# Designing a minibinder for a bacterial polymerase nucleotidyl transferase domain-containing protein

Target sequence: MPVGKKQVNQYLKAYINRLTTDLSPCKVILYGSLAKDTYRLGESDIDLLVVSKKFEAMDEDERFDYLYKKTTGFPLDWHVYGLTPKEAANISPLNTLSEALRTGKILVE

Starting binder: NNKLLIRFVNYRFRRVIRKIAKKLGIPISSEEMKEYVKILRYIAQQMSDEDLERLSKIFDEIYKKIKQ

Structure prediction before any mutation:
Amino acid sequence: MPVGKKQVNQYLKAYINRLTTDLSPCKVILYGSLAKDTYRLGESDIDLLVVSKKFEAMDEDERFDYLYKKTTGFPLDWHVYGLTPKEAANISPLNTLSEALRTGKILVE
Amino acid sequence: NNKLLIRFVNYRFRRVIRKIAKKLGIPISSEEMKEYVKILRYIAQQMSDEDLERLSKIFDEIYKKIKQ
């Protein structure tokens, strides 16, 4: 299904609203090509990092299933990962996610 | 080994498998995915952090190739 750049922003906003309903208080960080204005429709991911204490009650399989299920109806290439605040505070500098935490665009906090 | 790094590698693996399944029109059950991830987690636990970062990038590259 072809998607325009206006639609990408509409889907992103709708997805984030869906997440904040369940996960607030939370931080949602956009990184990767969309955050750097190099996003290419059909080629690029939507890269999000979601930080919420609510993830303490979910193991990695449950987090993946939750975040993926919430993309239903928004046909983009989602790359969405969830951490607790403790996990975010202890992430290795070698981990790709450390850059997202340091320099990503905060969409919700 | 870095537990969060292993979890991120497994996350990228899941994305690759799900994308392949979608492209092929083959459903993958939650139980099948958990089995695949379990095997990769066991292997990843024996890898150095440097090799885990390389594997994470390989899965990302595979994902990008599949979606083209």

Every structure and outcome here reflects a computer model's view of the interface, and none is a laboratory measurement.

## The front of helix 1

Q: Is L4K+R12Y, in the binder's first helix, predicted to gain affinity?

A: No, predicted affinity falls. Binder Leu4 originally packs against target Glu87 and Ile91, while binder Arg12 only grazes target His79 and Thr96. The variant has no reliable pose, so neither mutation can be singled out.

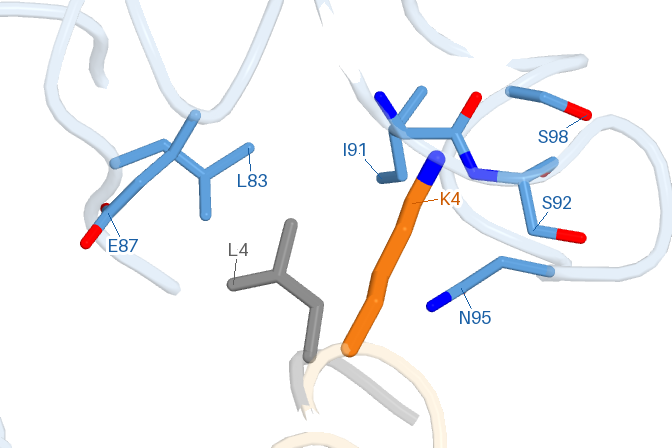
L4K laid onto the earlier pose near target Glu87 and Ile91, with the old side chain gray, the new one orange and target residues blue. Here and below, any dashes link polar atoms that lie close in one sampled model; only those that persist from model to model count as bonds in the text.

Q: Is the F8D variant expected to outperform the current lead, still the starting binder?

A: No, it underperforms in the model. Binder Phe8 rests against target His79, Tyr81 and Leu97, and with aspartate no trustworthy pose emerges. A small, charged side chain probably suits this largely nonpolar patch poorly.

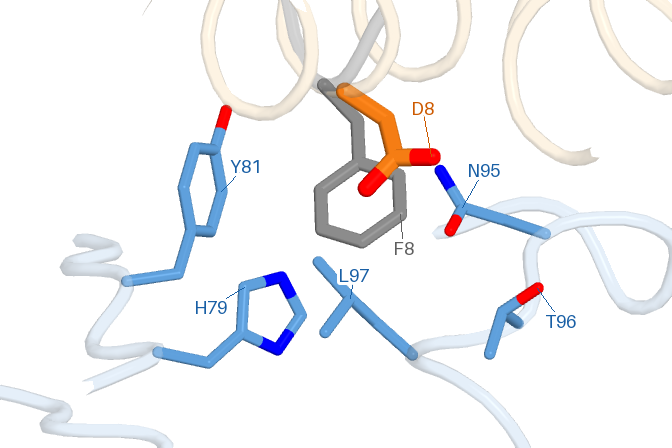
F8D laid onto the earlier pose beside target His79, Tyr81 and Leu97.

Q: Does R7A+N10L leave predicted binding better or worse?

A: Better, and this design becomes the current lead. Binder Arg7 forms a salt bridge with target Glu87 but also sits near the like-charged target Arg63. Ala7 instead packs against target Glu60, which binder position 10 only brushes before and after. Binder Arg18 and Ser30 gain a salt bridge and a hydrogen bond, respectively, to target Asp65. Relieved repulsion may help, though the mutations are not tested separately.

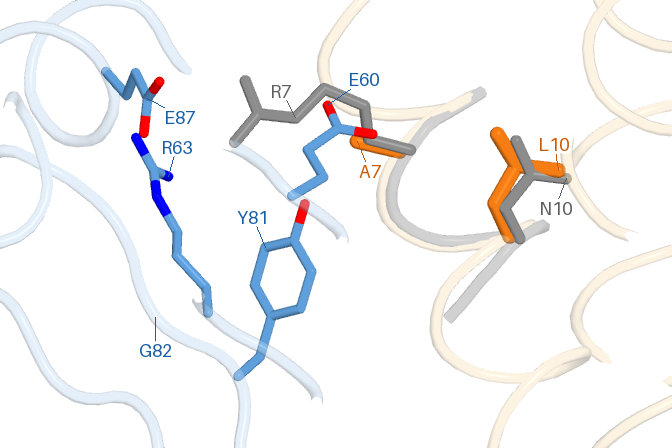
R7A+N10L near target Glu60, Arg63 and Glu87.

## Helix 1 across the central patch

Q: Is R14K a gain-of-affinity mutation in the model?

A: No, it reduces predicted affinity. Binder Arg14 packs against target Glu60, Asp61 and Phe64 and forms a salt bridge with Asp61. Lysine keeps Phe64 but pairs with target Asp65, which loses its hydrogen bond from binder Ser30. Positive charge alone seems insufficient, and arginine's broad, flat tip may fit better.

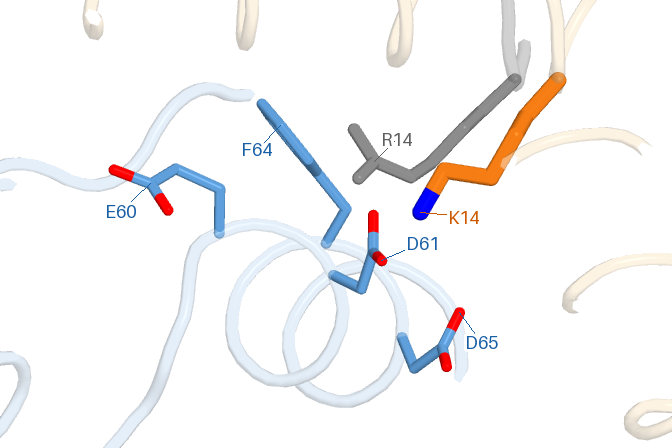
R14K among target Glu60, Asp61, Phe64 and Asp65.

Q: Is the R15L variant predicted to outperform the current lead?

A: Yes, by a wide margin, and it takes over as lead. Binder Arg15 has a salt bridge to target Asp45 and packs against target His79. Leucine gives up the bridge, keeps His79 and adds target Phe64. Binder Tyr63 now packs and hydrogen-bonds with His79, while binder Phe8, Tyr11 and Arg12 release it. Covering these rings with a nonpolar side chain appears worth more than the ion pair.

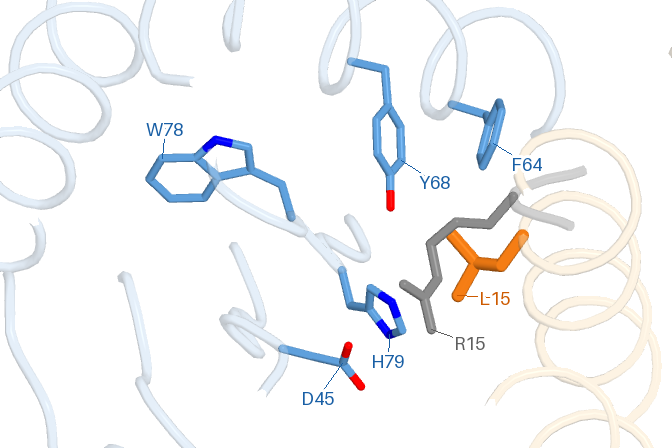
R15L near target Asp45, Phe64 and His79.

Q: With Leu15 in place, does F8D leave predicted binding better or worse?

A: Much worse. Binder Phe8 now packs against target Tyr81 and Leu97, and aspartate again leaves the model without a dependable pose. The improvement at position 15 apparently cannot offset a charge here.

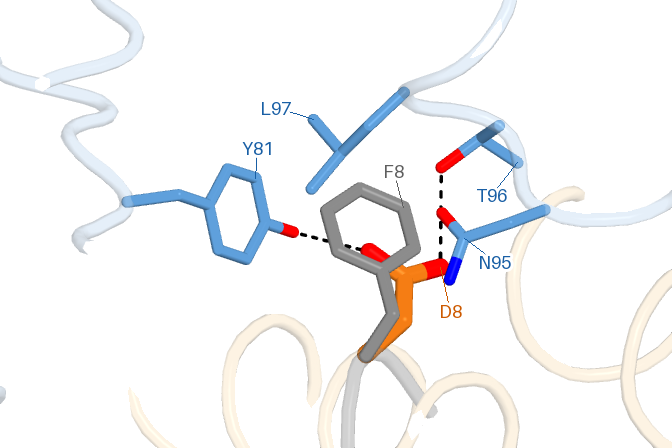
F8D beside target Tyr81 and Leu97.

Q: Is L4K+R14Q expected to gain affinity?

A: No, predicted affinity drops sharply, and the binder shifts. Binder Lys4 makes no consistent contact where leucine met target Glu87 and Ile91. Binder Gln14 still touches target Phe64 but replaces the salt bridge to target Asp61 with a hydrogen bond. Either loss could contribute.

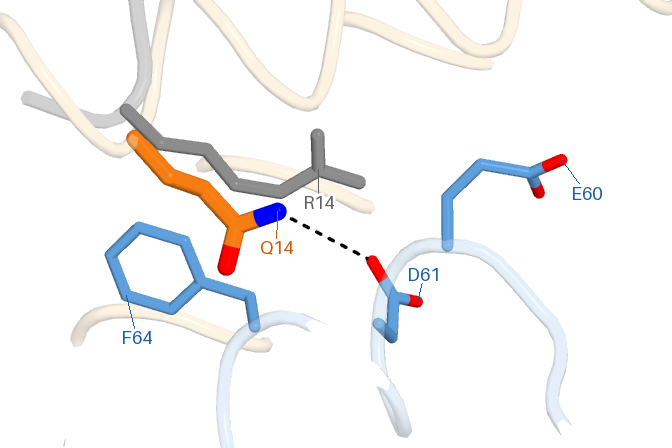
R14Q near target Glu60, Asp61 and Phe64.

Q: Does the R14E variant outperform the current lead in modelled binding?

A: No, it falls far short, with no credible pose. Binder Arg14's packing and salt bridge give way to a negative charge where target Glu60 and Asp61 would probably repel it.

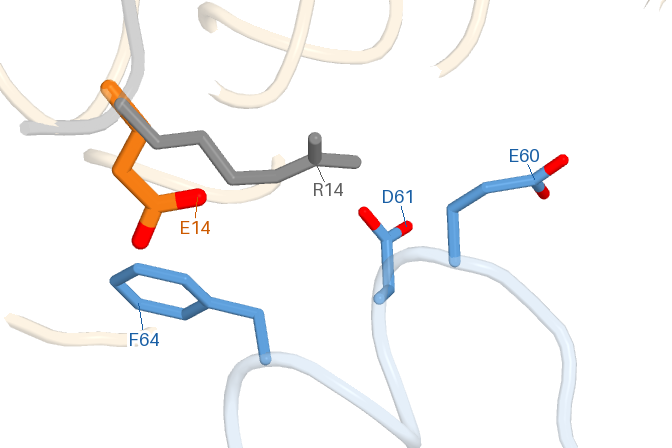
R14E beside target Glu60, Asp61 and Phe64.

Q: Does F8Y leave predicted binding better or worse?

A: Much worse. The binder moves, and its Tyr8 finds no lasting contact in place of target Tyr81 and Leu97. Binder Leu15 also loses target His79. Tyrosine adds only a hydroxyl, which suggests this site lacks the room or the polar partner for one.

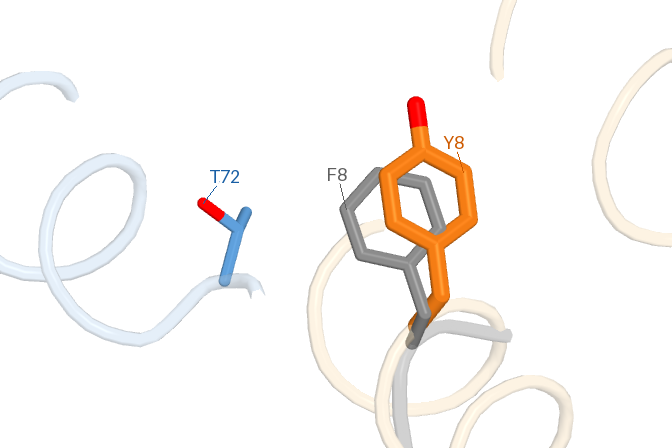
F8Y, with the old binder laid onto the new pose and target Thr72 drawn.

Q: Is F8L+D49E, spanning helices 1 and 3, predicted to gain affinity?

A: No, it lowers predicted affinity. Binder Leu8 keeps target Leu97 but loses target Tyr81, although binder Tyr11 gains a hydrogen bond to target Tyr68. Binder position 49 has no stable contact in either form. The missing ring is the likelier cause, but it is not isolated.

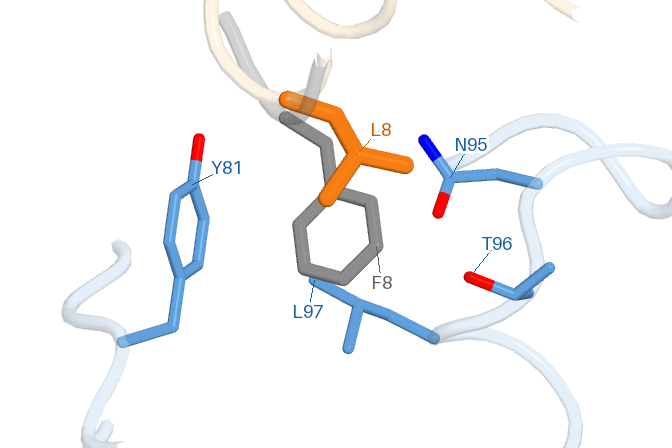
F8L near target Tyr81 and Leu97.

Q: Is the L15F variant expected to outperform the current lead?

A: No, it underperforms in the model. Binder Phe15 keeps leucine's contacts with target Phe64 and His79 and adds target Val80 and Tyr81. However, binder Tyr11 loses its packing and backbone hydrogen bond with Val80, bonding to the backbone of target Gly82 instead, and binder Tyr63 loses its bond to target Asp77. The larger ring seems to displace useful neighbours.

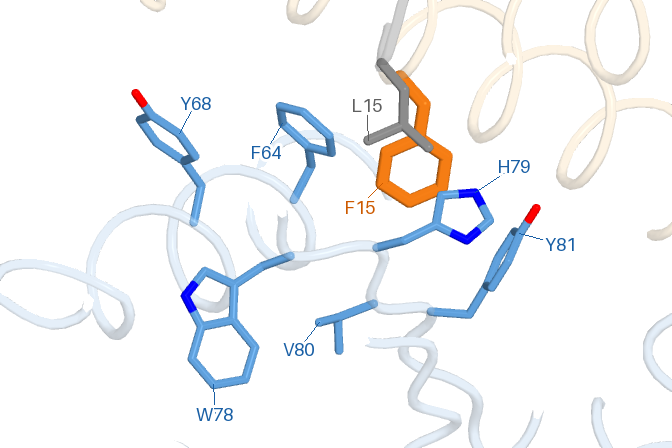
L15F among target Phe64, His79, Val80 and Tyr81.

## Helices 1 and 3 and the target's loops

Q: Does L4Q+E53Q leave predicted binding better or worse?

A: Better, and both mutations are carried forward. Binder Gln4 retains leucine's packing on target Ile91, hydrogen-bonds to the backbones of target Glu87 and Ser92, and bonds through its own backbone to target Asn95. In helix 3, binder Gln53 keeps glutamate's packing on target Leu94 and adds a bond to its backbone. Neutral amides plausibly suit these backbone groups, though the credit cannot be divided.

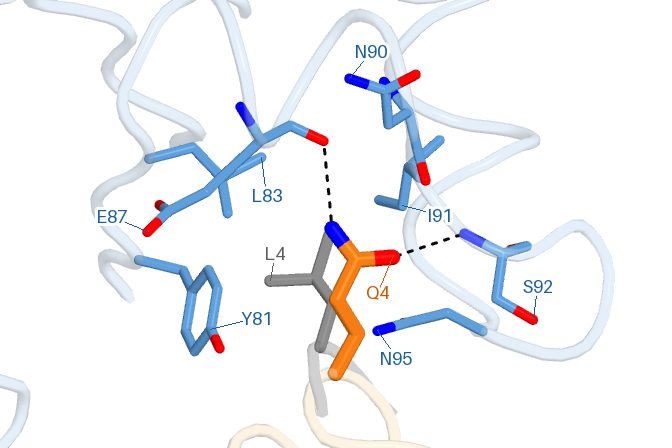
L4Q near target Glu87, Ile91, Ser92 and Asn95.

Q: Is R18W+K67H predicted to gain affinity?

A: No, predicted affinity declines. Binder Arg18, in helix 1, lies against target Phe64 and Tyr68, whereas tryptophan holds no regular contact. Binder Lys67, in helix 3, bonds to the backbone of target Glu43 and forms a salt bridge with target Asp77. The shorter, mostly neutral histidine merely packs against Asp77. Both losses may matter.

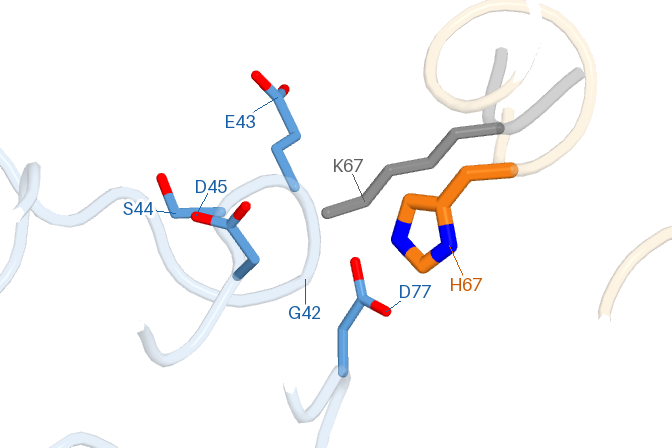
K67H near target Glu43, Asp45 and Asp77.

Q: Does the A7E+Y63R variant outperform the current lead in modelled binding?

A: No, they perform alike, so the lead stays. Binder Glu7 still packs against target Glu60 but brings a like charge close to it. Binder Arg63 trades tyrosine's hydrogen bonds to target Asp77 and His79 for salt bridges to target Asp45 and Asp77. Gains and losses may cancel.

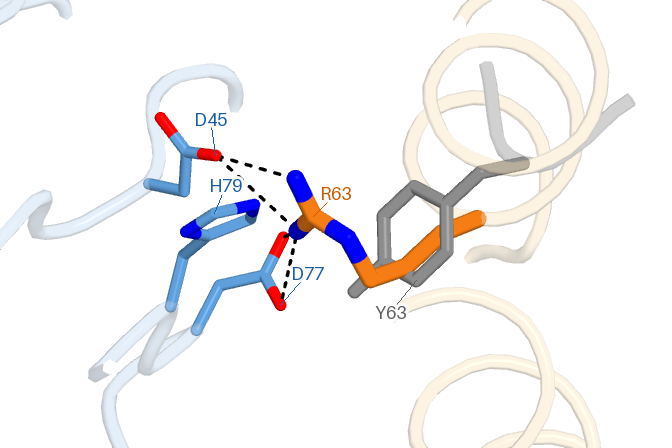
Y63R beside target Asp45, Asp77 and His79.

Q: Does R14W+Y63H leave predicted binding better or worse?

A: Much worse, with no convincing pose. Tryptophan cannot reproduce binder Arg14's salt bridge to target Asp61, and histidine may not span target Asp77 and His79 as binder Tyr63 does. Earlier designs cast suspicion on position 14, without settling the matter.

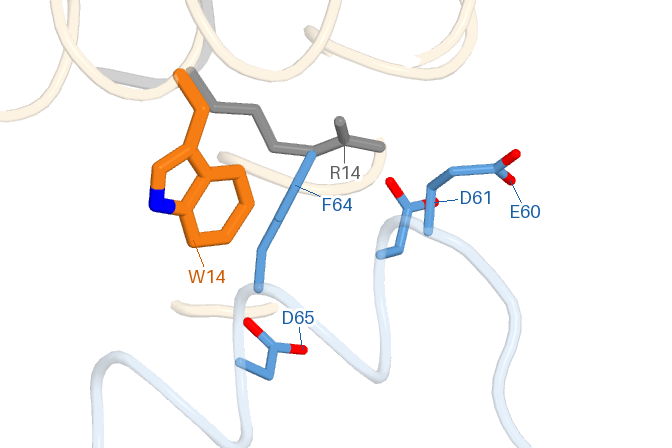
R14W near target Glu60, Asp61, Phe64 and Asp65.

Q: Is Q4L+Y11K expected to gain affinity?

A: No, predicted affinity falls steeply, and the pose becomes uncertain. Leucine cannot make binder Gln4's side-chain hydrogen bonds. Lysine removes the ring of binder Tyr11, which packs against target Phe64, Val80 and Tyr81 and bonds to target Tyr68 and the Val80 backbone. Because earlier leads tolerate Leu4, Y11K is the stronger suspect, though it is not tested alone.

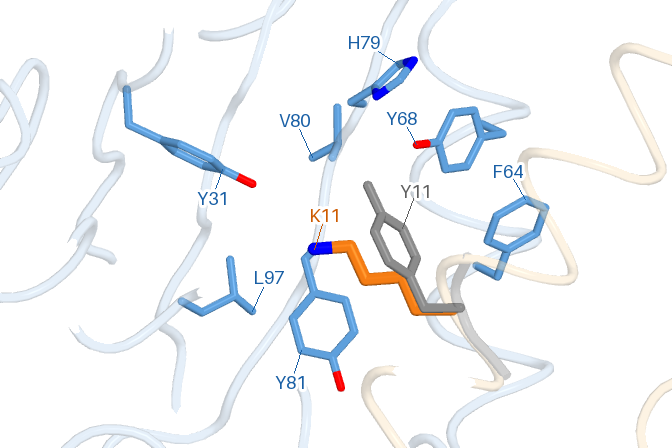
Y11K laid onto the earlier pose among target Phe64, Tyr68, Val80 and Tyr81.

## The whole interface

The best design carries L4Q+R7A+N10L+R15L+E53Q. It has a confidently modelled interface and is predicted to bind far better than the starting binder.

Its sequence: NNKQLIAFVLYRFRLVIRKIAKKLGIPISSEEMKEYVKILRYIAQQMSDEDLQRLSKIFDEIYKKIKQ

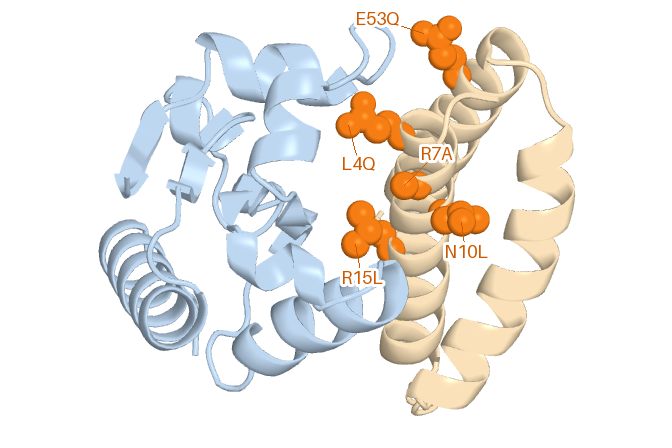
The final complex, with the target pale blue, the binder pale orange and side chains that differ from the start as orange spheres.

The predictions favor a nonpolar centre on binder helix 1. Position 8 prefers phenylalanine against target Tyr81 and Leu97, and position 15 prefers a medium-sized leucine against target Phe64 and His79. Between them, binder Tyr11 supplies both packing and hydrogen bonds. Beside this centre, binder Arg14 pairs with target Asp61 and does better than every replacement tried.

At the edges, the evidence comes from paired mutations and is less certain. It favors glutamines at binder positions 4 and 53 for bonding to the target's backbone, alanine at 7 together with leucine at 10, and retaining Arg18 on target Phe64 and Tyr68. Near target Asp77, it favors binder Lys67 and tyrosine, or possibly arginine, at 63.

The predictions argue against charge or a hydroxyl at binder position 8, arginine or a bulky ring at 15, an acid or even lysine at 14, and probably lysine at 4 or 11.